Scientist: The target is 3-oxoadipate enol-lactonase 2 from Alphaproteobacteria: MKKGYINSSTYFEANINSYDVTNIFIHGVGLNQTMWSDQKKYFKKKSTVFYDLLNHGKTMKKYNTINFRDFNNQLIELIDHLKIKRFNLIGFSLGALIAQHFAANFSNKINKLIIIASVFDRSREQKLKVKKRYEKSLSGKSISDDSIKRWFNLNYLNKNPLVYKFFFNILKNNNPKDFLPAYKLFVESDNYKINFLNIKKPTLVITGENDIGSTPRMSLMLSKKIKKSKIYIIKKAKHMGIYEKSKIVNLEIEKFISN

The starting binder is a nanobody: QVQLQESGGGLVQAGGSLRLSCAASERTSSIYAVGWFRQAPGREREFLAQILWSFGLTYYAESVKDRTTISRDNAKNTVYLEMNNLNADDTGIYFCAADLGRRVVNTEEYDYWGQGTQVTVSS

Folding the sequences together gives this model.
């Protein structure tokens, strides 16, 4: 897999070929492209791109205030540099929101869209809960342990202590000055309207059965905004079903992109 | 092949309730969703409610959501529609339909349709 930086600082890892539609993966807030380790393995013979978002991972450029437009411009710069004209876009959590904004603004560049663990139209209670987590992080208190326990089934974490340690280290190593602007955007995401009528390409909406932040109800209601869409609910999964249940989820993604 | 059979129609008094059944003839692992529709004389078919088969997620038309419940019994391969506070406007033929998920659409485009059951609401 080719690893590098584009012109303006974006770190990427890619395996691009001329005979497949390229599949571009966008990670969630506070993470980096290494969250896709199982997808990198499973899709090793496909054309794929994984990259670190602004303010995350190895990407050098950082904003004190960041908007979905900035993330969309980052993706445009990446695909222009890699000479990718049309692609499948797979986004997780914050990456799912970035993917939706992109697909609404640049529908002609999208072949298929996959939205994983996305929030949609949070209730007042849900907004207060995510704001409280942001405020805790803003005060300097760690949210890493609570986040991982919200993301994964406890029996899975007990059987896989290295998974806990892997994600804990990613979250712990975030610089608060870099992380918090992106987290603020995630918390306030309901204020940034998406013109769903412009999302005209086939779309798969995925979430975990037991995801309390990005609920199955949210995914259903999101799918009703996108004419060419359907949903897939990951049985017994929380927020990180894409990781914990990667075998079955990778099969569903492959079926969708190959049709 | 999925075959659908509605039952539970008939004459109902205004202010009363209906409970319709939709029995599927096949093991339902291939079904993505089941929907209920109705058609009054001279009108277009109207969506009422949908249930996603695997996880029981429900979705209702805004016009009927306050008095309508869709549910399922996986052991019997049966989906139910309950509607309360019936009035004359609820008179029509009620259909269930199955979406096998072969198309990537969220609209009321369904693959198989039942024959329908008549519901008549009298005052």

Where do they meet?

Colleague: Near the target's C-terminus, along a helix spanning Pro216 to Lys224, the loop after it, and a strand from Ser229 to Ile233. The nanobody reaches this lysine-rich surface with all three CDRs, and its residues are numbered sequentially along the chain. The structures here are computed, so every effect on binding is a prediction, not a measurement.

Scientist: Each round builds on the best design so far, the parent. Is the binder's Phe55Tyr a gain, a loss or neutral?

Colleague: A predicted gain, so it becomes the parent. In CDR2, Phe55 rests against the target's Glu209, Ile233 and Lys235, whereas Tyr55 lies along Ile231, Tyr232 and Ile233. That fit to the strand seems to outweigh a hydrogen bond lost between the binder's Asn106 and the target's Ile226 backbone.

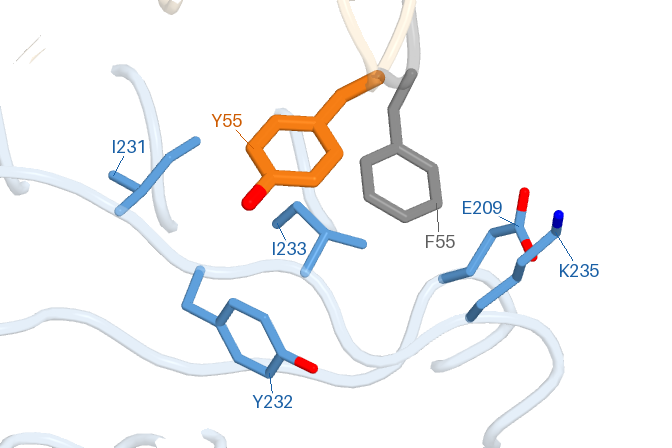
Phe55Tyr by Glu209, Ile231, Tyr232, Ile233 and Lys235, with the old side chain gray, the new one orange and target residues blue. These views use one predicted model apiece and draw its polar contacts as dashes; some don't hold up in repeat predictions, and the text doesn't count them.

Scientist: Before Arg103Glu/Val105Phe goes on an order sheet, does it hurt binding?

Colleague: No, it's predicted to be essentially neutral, and the parent stays. Both CDR3 positions start with only glancing contacts. Glu103 gains a backbone hydrogen bond to the target's Asn259, and Phe105 settles against Pro202 and Lys228. But the binder's Val104 loses Pro202 and Phe256, so the changes may cancel.

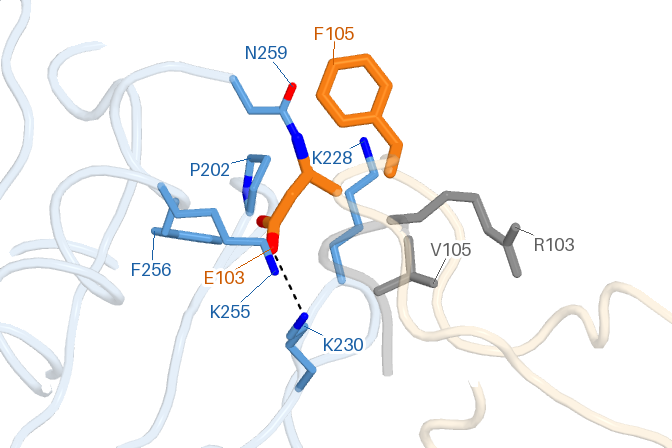
Arg103Glu/Val105Phe near the target's Pro202, Lys228, Lys230, Phe256 and Asn259, with the old binder laid onto the new pose.

Scientist: What happens to binding with Leu52Ile/Tyr55Phe?

Colleague: Predicted binding falls sharply, and no reliable pose emerges. In the parent, CDR2's Leu52 touches the target's Leu220 and Ile231, while Tyr55 covers the strand. The starting design docks with Phe55, so I suspect isoleucine's different branching fits poorly, though this pair doesn't isolate it.

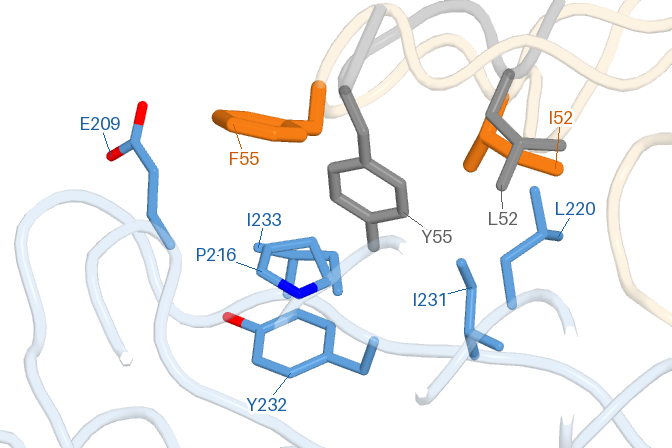
Leu52Ile/Tyr55Phe with the target's Leu220, Ile231, Tyr232 and Ile233.

Scientist: Should I worry about Tyr32Leu?

Colleague: Yes, binding is predicted to worsen greatly, with no dependable placement of the binder. Tyr32 in CDR1 leans on the target's Lys230 and hydrogen-bonds to the Ile231 backbone. Leucine has neither the flat ring nor the hydroxyl, so it probably cannot do that double job.

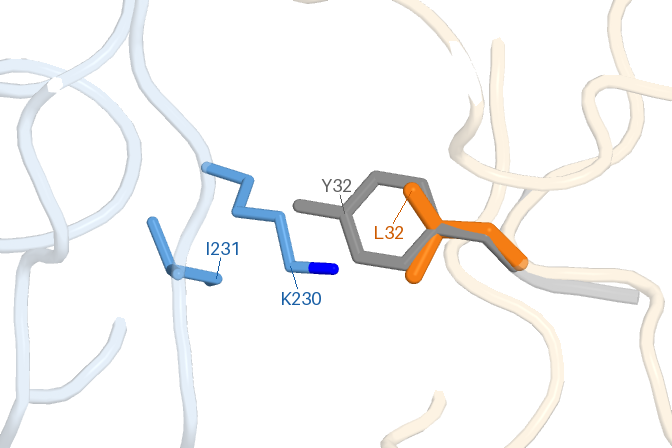
Tyr32Leu beside the target's Lys230 and Ile231, with the variant laid onto the earlier pose.

Scientist: Does Leu57Tyr/Val104Leu enhance binding?

Colleague: No, it reduces predicted binding. In the parent, CDR2's Leu57 meets the target's Pro216, and CDR3's Val104 nestles among Pro202, Ser229 and Phe256. The variant docks elsewhere, with Tyr57 on Ile76 and Lys109, and Leu104 on Lys62. The larger side chains may not fit the original site, but I can't say which is responsible.

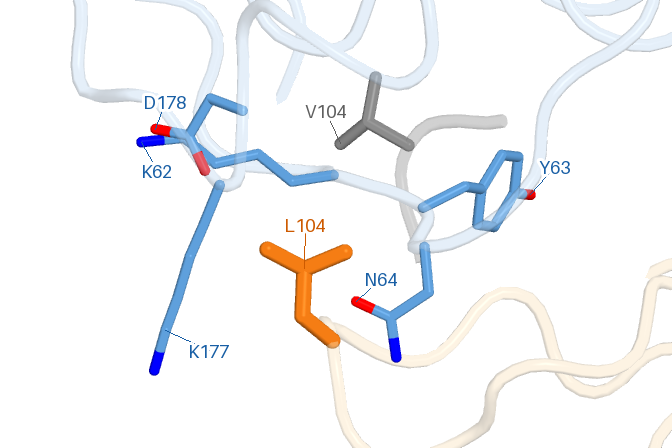
Val104Leu near the target's Lys62, Tyr63 and Asn64, with the old binder laid onto the new pose.

Scientist: What's your best estimate for Ser54Glu/Glu108Asp: does it strengthen, weaken or preserve binding?

Colleague: Strengthens, by this prediction, and both replacements join the parent. Neither position 54 in CDR2 nor 108 in CDR3 holds a steady target contact before or after, so contacts don't explain it. Extra negative charge near so many lysines might help, but that is conjecture.

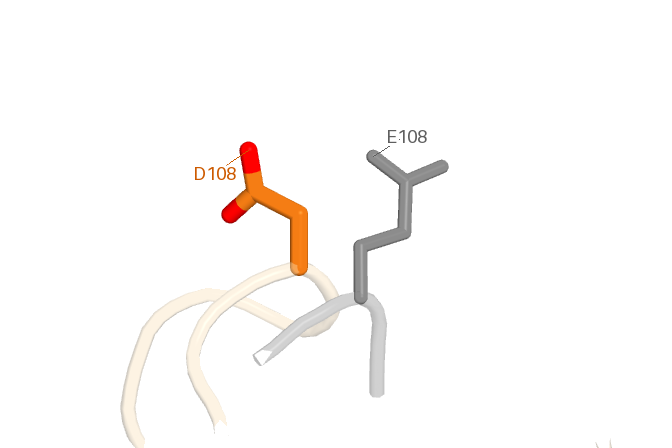
Glu108Asp, with no target residue close enough to be drawn.

Scientist: How would you label Arg103Trp: gain, loss or neutral?

Colleague: A predicted loss. Arg103 only grazes the target's Asn259, while tryptophan spreads over Pro202, Lys228, Ser229 and Phe256. The pose shifts, and the binder's Val104 gains contacts along the strand but loses Pro202. Tyr32 also comes off the target's Lys230, and Leu52 off Ile231. The big ring apparently gains its contacts at the expense of established ones.

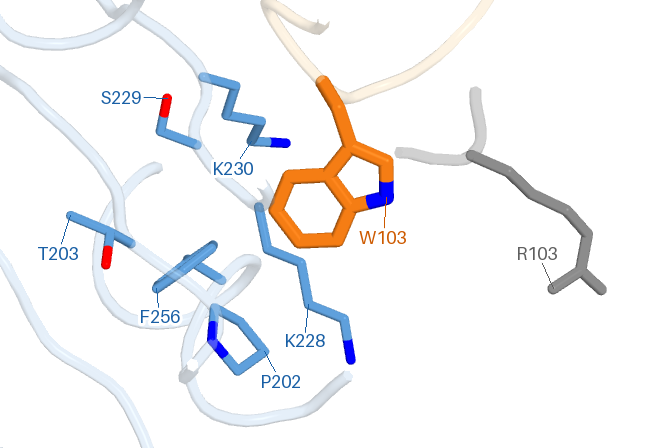
Arg103Trp among the target's Pro202, Lys228, Ser229 and Phe256, with the old binder laid onto the new pose.

Scientist: Would Thr107Asp hurt binding if I ordered it?

Colleague: No, the prediction is about even, so the parent keeps threonine. Thr107 in CDR3 forms a backbone-to-backbone hydrogen bond with the target's Lys227, which Asp107 merely brushes. A negative charge near lysines might compensate, though no salt bridge appears.

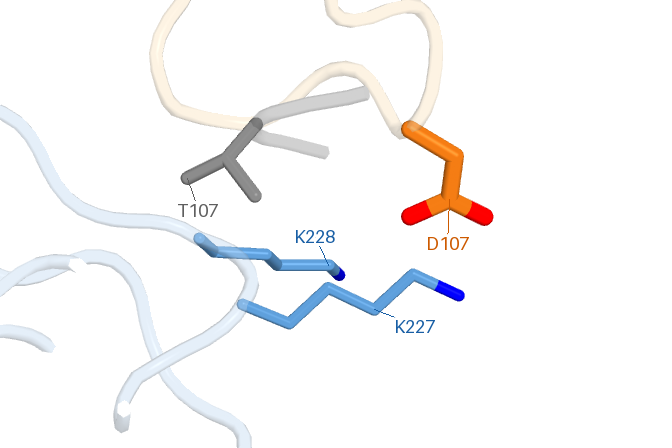
Thr107Asp by the target's Lys227 and Lys228, with the old binder laid onto the new pose.

Scientist: Suppose we introduce Tyr59Ile. What happens?

Colleague: Predicted binding decreases steeply, and the pose becomes uncertain. Tyr59 in CDR2 lies across Met221 and Lys224 on the target's helix. Isoleucine is hydrophobic too, but probably lacks the reach and broad face to cover both.

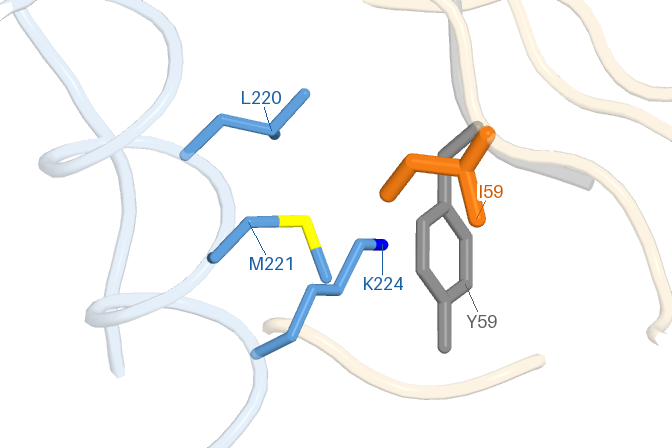
Tyr59Ile by the target's Leu220, Met221 and Lys224.

Scientist: Is Tyr32Phe/Leu52Glu cause for concern?

Colleague: Yes, predicted binding is far worse, with no trustworthy pose. Phenylalanine keeps the ring that meets the target's Lys230, but lacks the hydroxyl that presumably bonds to the Ile231 backbone. Glutamate puts a charge where Leu52 makes a nonpolar contact with Ile231. Either could be costly.

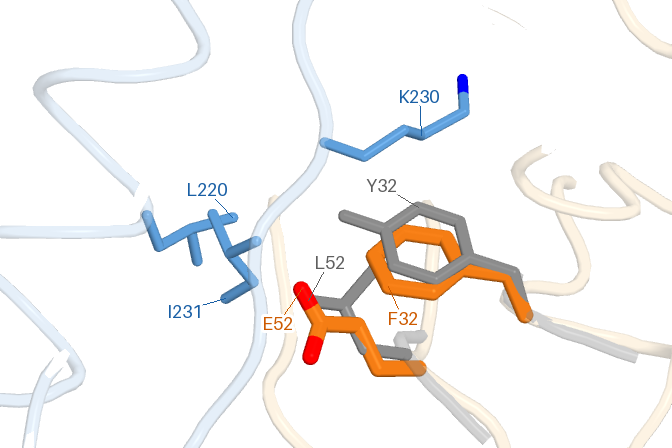
Tyr32Phe/Leu52Glu near the target's Leu220, Lys230 and Ile231, with the variant laid onto the earlier pose.

Scientist: Does Thr107Gln enhance binding?

Colleague: Yes, it enhances predicted binding greatly and becomes the parent. Gln107 keeps threonine's backbone bond with the target's Lys227. It adds hydrogen bonds to the backbones of Ser223 and Ile226, bonds to Lys224 and Ser229 as well, and rests against Lys224. Its long side chain ends in an amide that both donates and accepts hydrogen bonds, which seems well suited to the polar groups where the helix ends.

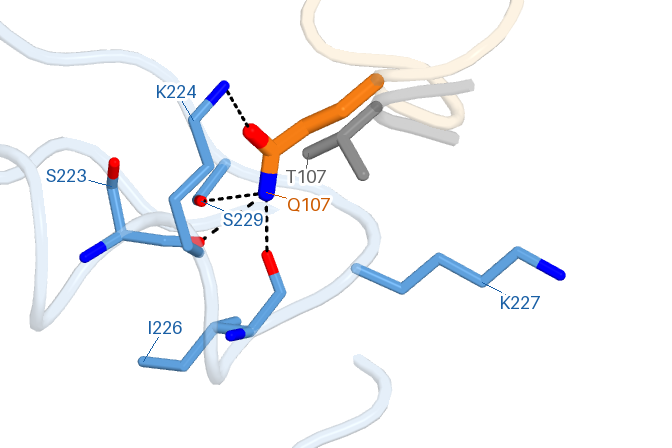
Thr107Gln among the target's Ser223, Lys224, Ile226, Lys227 and Ser229.

Scientist: Would you expect Thr58Ile/Gln107Leu to strengthen, weaken or preserve binding?

Colleague: Weaken it greatly, by this prediction. Position 58 in CDR2 keeps its backbone bond to the target's Arg217. Leu107 still touches Lys224 but loses all of glutamine's hydrogen bonds. The binder's Asn106 also leaves Lys227, though Leu57 picks up Ile233. The lost polar network is the likelier cause, even if the pair can't prove it.

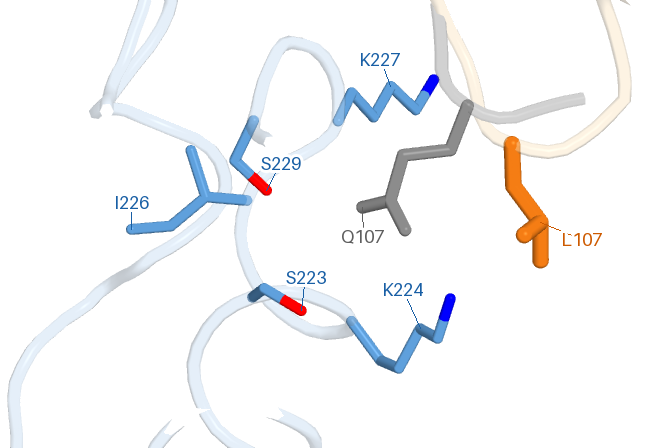
Gln107Leu among the target's Ser223, Lys224, Ile226, Lys227 and Ser229.

Scientist: Gain, loss or neutral for Tyr32Arg/Leu52Ile?

Colleague: A large predicted loss. Arg32 gives up tyrosine's contact with the target's Lys230 and its bond to Ile231, which it now only skims. Ile52 leaves Ile231 and hardly reaches Leu220. The binder's Tyr55 and Leu57 lose Ile231 and Leu220, respectively. Arginine may be repelled by Lys230, and isoleucine may fit badly, but their effects can't be separated.

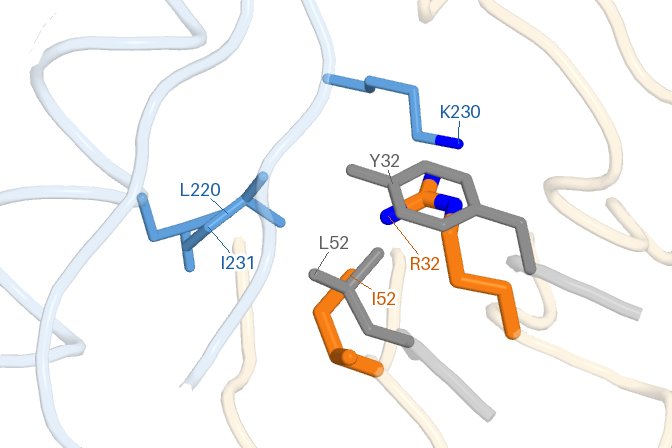
Tyr32Arg/Leu52Ile by the target's Leu220, Lys230 and Ile231.

Scientist: Before I order Tyr59Glu, does it hurt binding?

Colleague: Yes, predicted binding suffers badly. Glu59 keeps contact with the target's Lys224 and forms a salt bridge to it, but loses Met221. The binder's Gln50 also loses its hydrogen bond to Lys224, and Leu57 comes off Leu220. Taken with Tyr59Ile, this suggests the position needs a broad ring over the helix, which a charge pair doesn't replace.

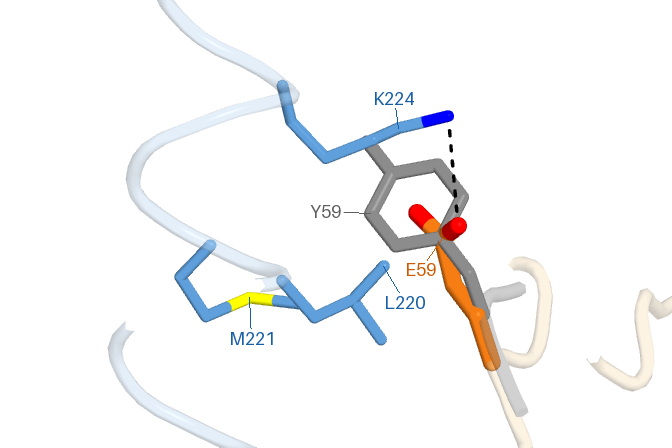
Tyr59Glu by the target's Leu220, Met221 and Lys224.

Scientist: And what happens with Thr58Val/Gly101Pro?

Colleague: Predicted binding stays put, and so does the parent. Val58 keeps the bond to the target's Arg217, as one might expect of a backbone contact. In CDR3, Pro101 loses glycine's backbone bond to Lys230, but the binder's Leu100 and Arg103 each form one, perhaps compensating. The parent's salt bridge from Glu54 to the target's Lys235 also disappears.

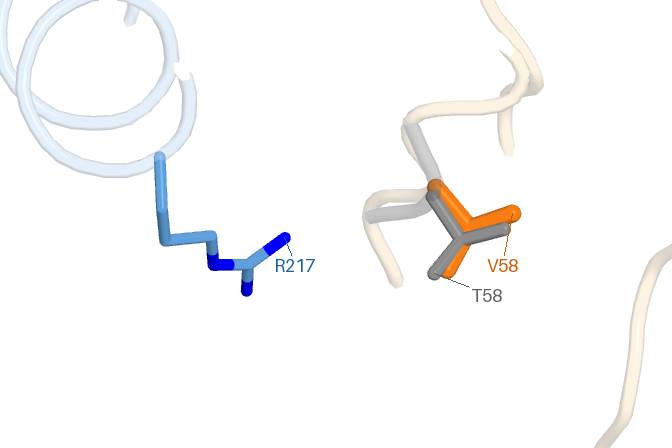
Thr58Val beside the target's Arg217.

Scientist: Should Tyr55Phe/Gln107Asp worry me?

Colleague: Yes, binding is predicted to worsen. In this parent, Tyr55 hydrogen-bonds to the target's Ile233 backbone. Phe55 loses that bond and moves from Ile231 and Tyr232 toward Glu209 and Lys235. The shorter Asp107 only rests on Lys227, with none of glutamine's bonds. The binder's Val104 and Asn106 also lose Lys228 and Lys227, respectively. Both replacements remove features linked to earlier gains, so both probably contribute.

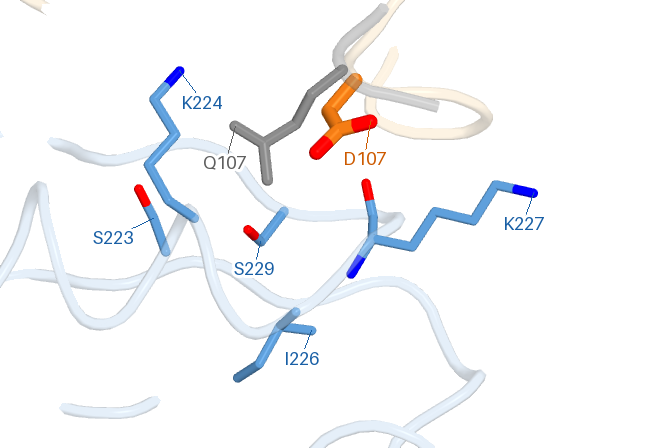
Gln107Asp among the target's Ser223, Lys224, Ile226, Lys227 and Ser229.

Scientist: Which design comes out best overall?

Colleague: The one carrying Ser54Glu/Phe55Tyr/Thr107Gln/Glu108Asp. Its modelled interface is confident, and it is predicted to bind far better than the starting nanobody.

Its sequence is: QVQLQESGGGLVQAGGSLRLSCAASERTSSIYAVGWFRQAPGREREFLAQILWEYGLTYYAESVKDRTTISRDNAKNTVYLEMNNLNADDTGIYFCAADLGRRVVNQDEYDYWGQGTQVTVSS

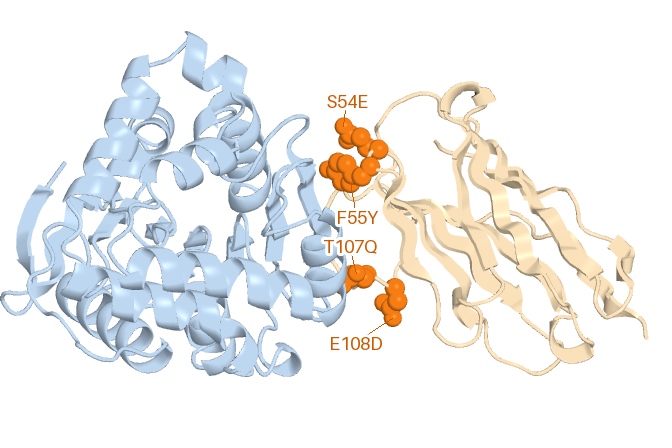
The whole final complex, with the target pale blue, the binder pale orange and side chains that differ from the start as orange spheres.

Scientist: So what does this target want from a binder?

Colleague: The predictions favor side chains that reach its exposed backbone. On the binder, that means tyrosines at 32 and 55, which lie against the strand and bond to Ile231 and Ile233, and glutamine at 107, whose amide engages the end of the helix. A third tyrosine, at 59, covers the target's Met221 and Lys224.

Around those, they favor keeping modest hydrophobic side chains: Leu52 on the target's Ile231, Leu57 on Pro216 and Leu220, and Val104 by Pro202 and Phe256. That evidence is softer, since those positions change only in pairs. The binder's Glu54 ends up paired with Lys235, but shares its credit with Asp108. Position 58 binds through its backbone and seems to tolerate valine.

The predictions argue against giving up the tyrosines, making 107 short or nonpolar, or wedging tryptophan in at 103. Even on this lysine-rich surface, a new salt bridge or extra bulk looks like a poor trade when it disturbs the contacts along the helix and strand.